Designing a minibinder for the UPF0434 protein EBU74_07460

How does a small protein grip a surface made of a short helical stretch and loops, where greasy side chains lie among charged ones and exposed backbone? Covering the greasy parts displaces water, but polar groups buried along the way need new hydrogen-bond partners. This is the problem posed by the UPF0434 protein EBU74_07460, from a Betaproteobacteria bacterium.

Target sequence: MDSKLLEILACPRSKQPLTMGKGGRYLICESERIAYPIIDGIPHLLESSAIALQDITTADLAAPDHSPAANTPN

Starting binder, 88 residues: MEEEEEEEIEIAKLIAELALKMIKRLKKKGRRKSGALYFYYEYKDGVLTFTVYISRGGKDKKLPVSAKVPPSVEKIFEKLFKKIIKEN

Nothing here has been tested at the bench: all structures and binding effects are computed.

The binder's first helix lies against target L5, I8, I42 and P43, while its third strand forms backbone hydrogen bonds with target I8, A10 and L45. Substitutions are always in the binder. Each variant is compared with the parent sequence, meaning the best design up to that point.

What happens with K21L in the first helix and V65W in the third strand?

Prediction: Computed binding goes down, and the variant cannot be placed reliably on the target. In the parent, K21 rests against target I42, and V65 only grazes target L9, P43 and L45. Tryptophan may be too bulky for that space, though the two substitutions are not tested separately.

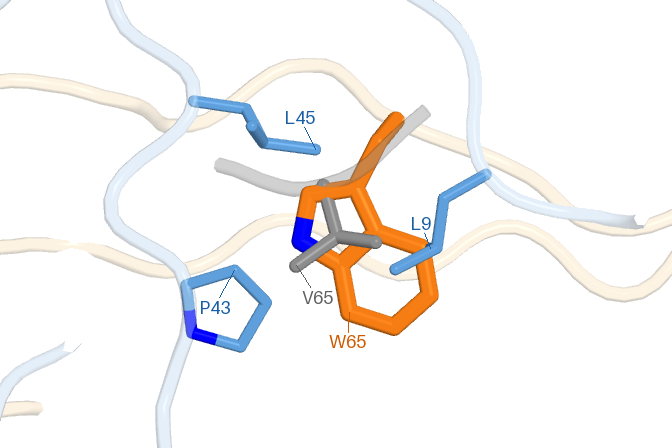
V65W near target L9, P43 and L45, with the old side chain in gray, the new one in orange and target residues in blue. The close-ups each come from a single predicted structure, whose polar contacts are dashed; some don't hold up in repeat predictions, and the text doesn't count them.

What does S66T, in the third strand, do?

Prediction: The modelled interaction gets stronger. Threonine retains serine's backbone hydrogen bond and packing with target A10, and also reaches target P12, although binder P64 loses touch with target L45. The added methyl group plausibly covers the proline ring, and branching close to the backbone suits a strand. S66T joins the parent sequence.

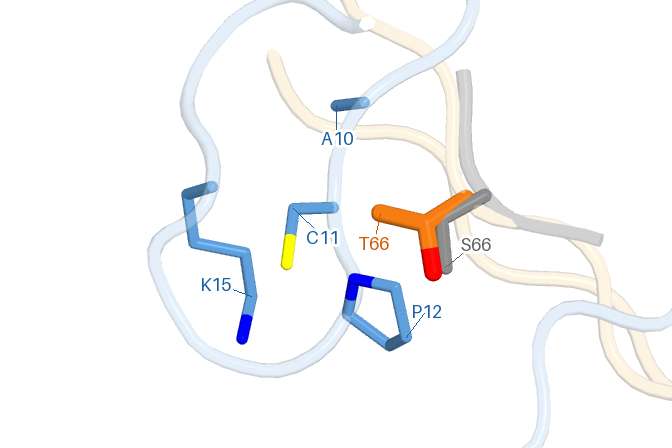
S66T beside target A10, C11, P12 and K15.

How does the binder respond to R25I in the first helix, V47W in the second strand and V65Y in the third?

Prediction: Computed binding drops sharply, with no trustworthy bound arrangement. The parent's R25 forms a salt bridge with target D40 and leans on I42, while V47 touches target K15. Isoleucine cannot supply that charge, and either new aromatic ring could crowd the interface. Position 65 again receives a large ring, which is suggestive without being proof. The variant is dropped.

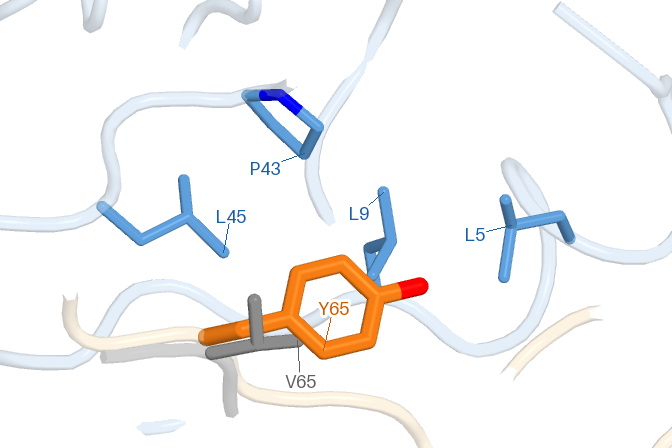
V65Y near target L5, L9, P43 and L45, with the variant overlaid on the parent's pose.

Does L63I, in the third strand, make a difference?

Prediction: The modelled interaction is essentially unchanged. Both side chains lie against target I42 and H44, and elsewhere binder L14 picks up target K4. This spot seems to accept either shape of a medium hydrophobic side chain. The parent retains leucine.

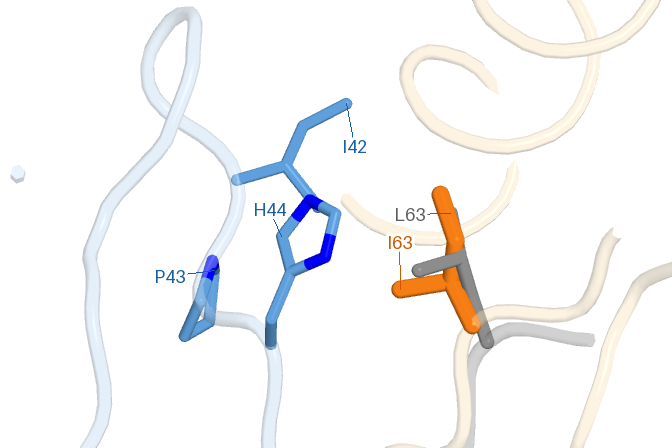
L63I beside target I42, P43 and H44.

What about the strand neighbours P64G and V65I together?

Prediction: The pair is predicted to strengthen binding. P64 was resting on target L46; glycine gives that up and forms a backbone hydrogen bond with target L45, a bond present in the starting design but missing from the parent. I65 only brushes target P43 and L45, and binder K68 gains contact with target K15. Removing proline frees a backbone NH and may let the strand align better, but isoleucine could contribute too. Both are carried forward.

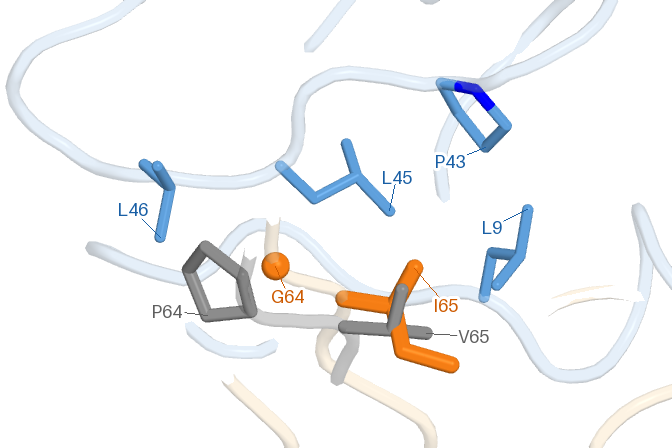
P64G and V65I near target L9, P43, L45 and L46.

What follows from I11Y and I15L in the first helix, with T66V in the third strand?

Prediction: Computed binding goes up. I11 touched target I8, and tyrosine extends this to target K4 while hydrogen-bonding to target E7. L15 stays against target I8, and V66 preserves threonine's contacts with target A10 and P12, including the backbone bond. Binder L14 also meets target K4, and I65 settles onto target P43.

Tyrosine offers a ring for nonpolar surface and a hydroxyl for an acid, which looks well matched to this mixed patch, but the credit cannot be divided. All three substitutions enter the parent sequence.

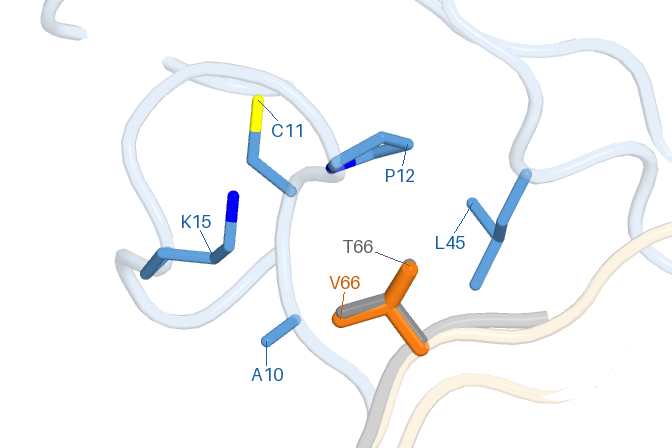
T66V beside target A10, C11, P12, K15 and L45.

How do A19G and R25K, both in the first helix, fare?

Prediction: They are predicted to weaken binding. Position 19 has no lasting target contact as either residue. Lysine maintains arginine's salt bridge to target D40 and its contact with I42, but no longer packs against D40, and binder K68 slips off target K15. These differences are modest, so glycine's tendency to destabilize helices may be part of the explanation. Neither is retained.

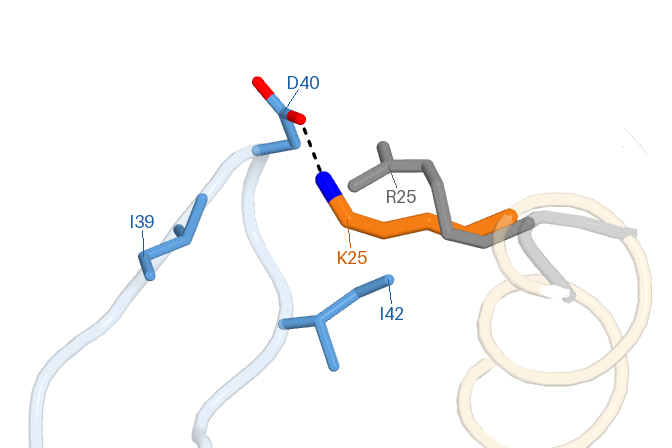
R25K near target I39, D40 and I42.

What is the effect of E7R and K24R in the first helix?

Prediction: Computed binding holds about level. Reversing the charge of binder E7 removes its salt bridge with target K4, and position 24 makes no sustained contact before or after. The bridge appears dispensable, perhaps because water competes well for exposed charges. The parent stands.

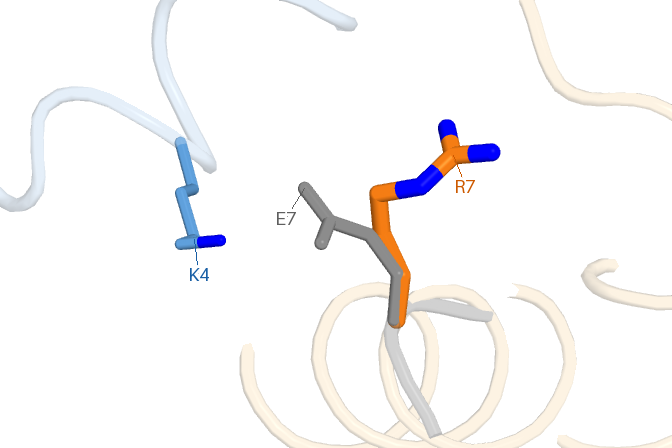
E7R near target K4.

Does Y40D, in the first strand, matter?

Prediction: It leaves the modelled interaction much as it was. Neither tyrosine nor aspartate engages the target consistently, which probably explains why so large a chemical change has so little effect. Binder R25 loses its packing against target D40 at no evident cost. Tyrosine stays.

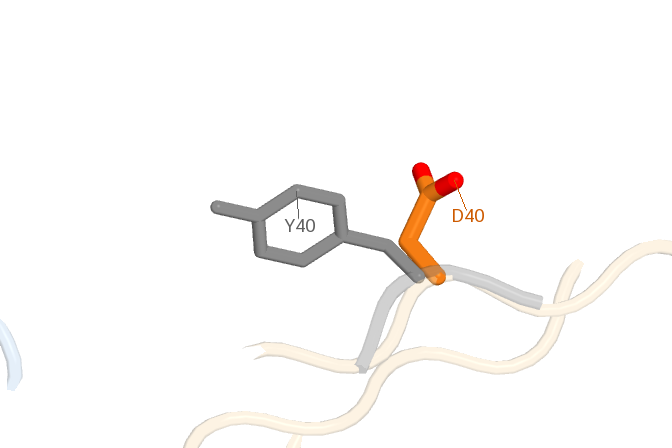
Y40D, with no target residue close enough to be drawn.

What if E7R is combined with K68R in the third strand?

Prediction: There is no appreciable change in computed binding. The salt bridge to target K4 disappears again, and binder E10 comes close to the similarly charged target D2. R68 preserves lysine's backbone bond with target I8 and its hydrogen bond to the backbone of K15, while losing the packing against K15. Those conserved bonds may be what matters at this position. The pair is not adopted.

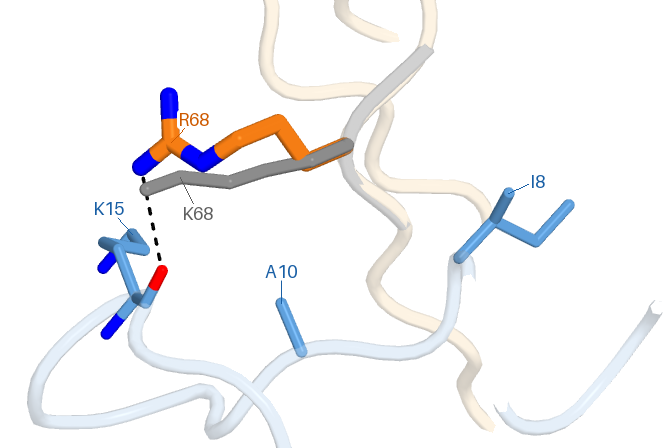
K68R beside target I8, A10 and K15.

How does the first helix take E7I, L18Y and R25W?

Prediction: The modelled interaction gets weaker. I7 loses the bridge to target K4. L18 sat among target L5, I42 and P43; tyrosine leaves I42, reaches M1 and hydrogen-bonds to the backbone of D2. W25 still covers target D40 and I42 and adds H44, but a neutral hydrogen bond replaces the salt bridge to D40.

Since losing the K4 bridge was tolerated earlier, the likelier causes are poorer fit at 18 or lost charge at 25. New contacts need not repay the ones they displace, and the parent is unchanged.

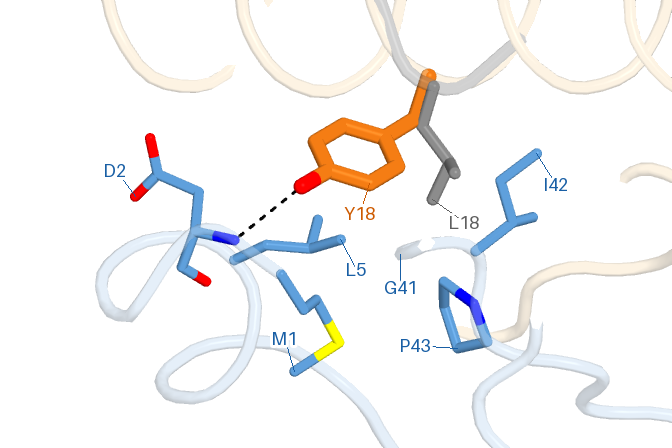
L18Y among target M1, D2, L5, G41, I42 and P43.

What does K68R do on its own?

Prediction: Computed binding is about the same. Arginine again holds the hydrogen bonds to the backbones of target I8 and K15 and gives up the packing against K15. Either long, basic side chain seems adequate, and lysine remains in the parent.

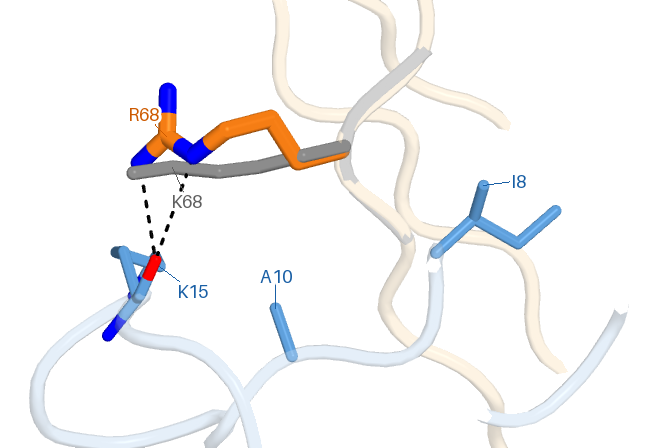
K68R as a single substitution, near target I8, A10 and K15.

What comes of K21L in the first helix with I65M in the third strand?

Prediction: Computed binding falls. L21 touches target I42 just as lysine did. I65 was seated against target P43 and L45, whereas methionine merely skims L45. Elsewhere, binder L18 loses target I42 as M22 gains it, R25 bonds to the backbone of target D40, and K68 trades packing on target K15 for A10. A compact, branched residue may fit position 65 better than a flexible one, although K21L could share the blame. Both are set aside.

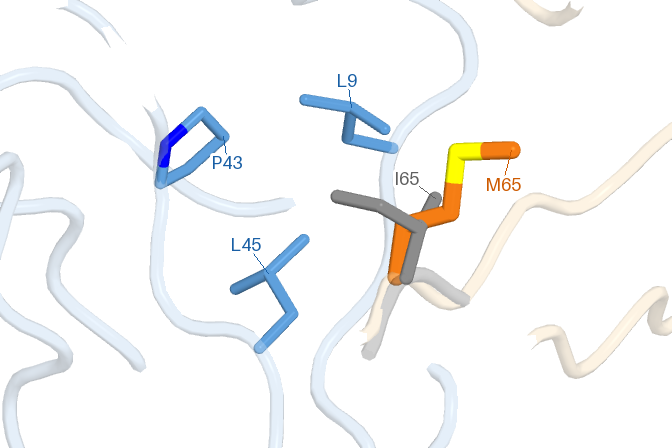
I65M near target L9, P43 and L45.

How does L63N, in the third strand, compare?

Prediction: This substitution is predicted to weaken binding. Leucine covered target I42 and H44. Asparagine stays against H44 and hydrogen-bonds to it, but abandons I42, and binder I65 loses target P43. Given that isoleucine was tolerated here, hydrophobic cover appears to be worth more than the new hydrogen bond. L63 is retained.

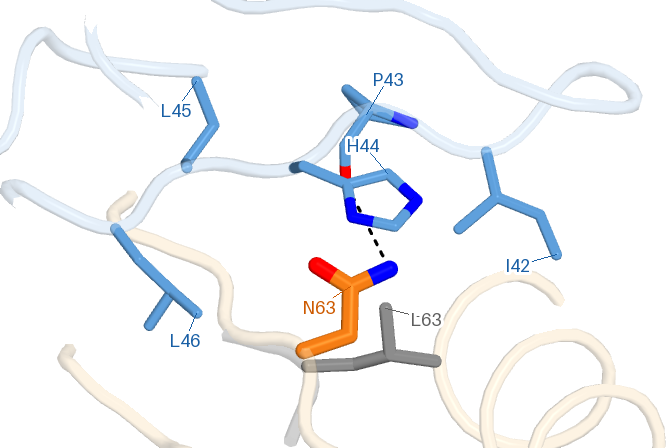
L63N near target I42, P43, H44, L45 and L46.

And K21M, in the first helix?

Prediction: The modelled interaction scarcely moves. Methionine continues lysine's contact with target I42 and adds G41. Lysine probably contributes through its hydrocarbon stem, which methionine can mimic without the charge. The parent keeps K21.

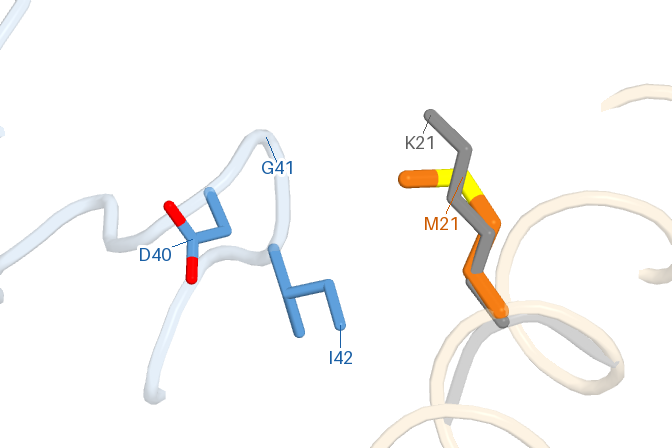
K21M beside target D40, G41 and I42.

What results from Y53R in the second strand together with K68R?

Prediction: The modelled interaction gets stronger. R68 behaves as before, bonding to the backbones of target I8 and K15 without lysine's packing. Position 53 has no persistent target contact as tyrosine or arginine. Because K68R alone was neutral, the gain points to Y53R, by itself or in combination, but the contacts do not explain it. Both are kept.

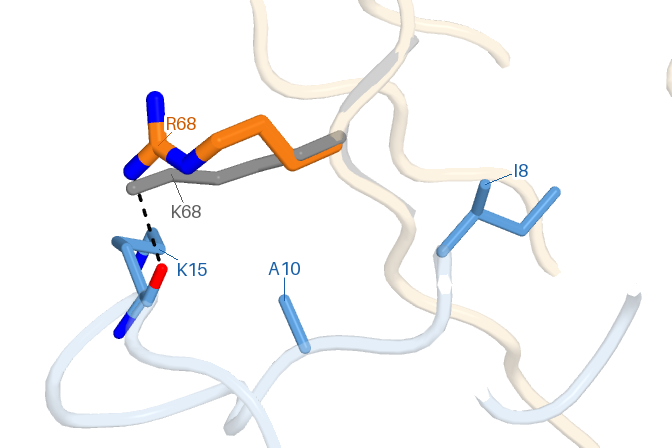
K68R, from the variant also carrying Y53R, near target I8, A10 and K15.

This variant is the best overall, carrying I11Y, I15L, Y53R, P64G, V65I, S66V and K68R. Its predicted binding is far stronger than that of the starting design, and its interface is modelled with confidence.

Final binder: MEEEEEEEIEYAKLLAELALKMIKRLKKKGRRKSGALYFYYEYKDGVLTFTVRISRGGKDKKLGIVARVPPSVEKIFEKLFKKIIKEN

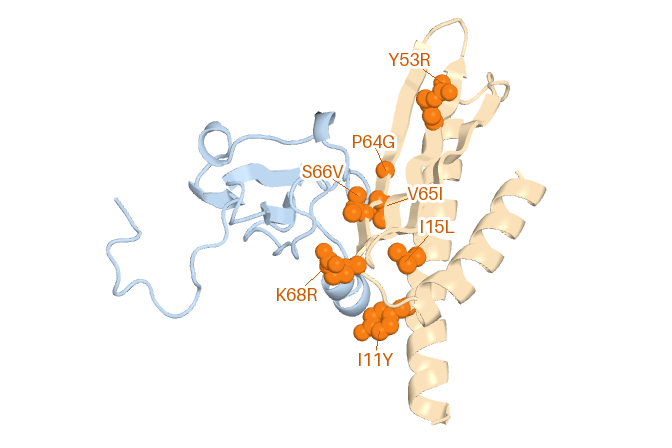
The final complex, with the target in pale blue, the binder in pale orange and side chains that differ from the start as orange spheres.

So what does this target want? The predictions favor a strand whose backbone pairs with target L45, A10 and I8 through binder positions 64, 66 and 68. Along it they favor a medium hydrophobic residue at 63 over target I42 and H44, glycine at 64 together with isoleucine at 65, a small branched residue at 66 reaching target P12, and lysine or arginine at 68.

On the helix, they favor leucines at 14, 15 and 18 covering target L5, I8, I42 and P43, tyrosine at 11 beside target K4 and E7, a long, unbranched side chain at 21, and arginine at 25 facing target D40. The salt bridge from binder E7 looks optional, while arginine at 53 accompanies an unexplained gain.

The clearest thing to avoid is trading hydrophobic cover at 63 for a polar contact. With less certainty, because the substitutions came in groups, the predictions also disfavor aromatic rings or methionine at 65, tyrosine at 18, leucine at 21, glycine within the helix at 19, and loss of the positive charge at 25.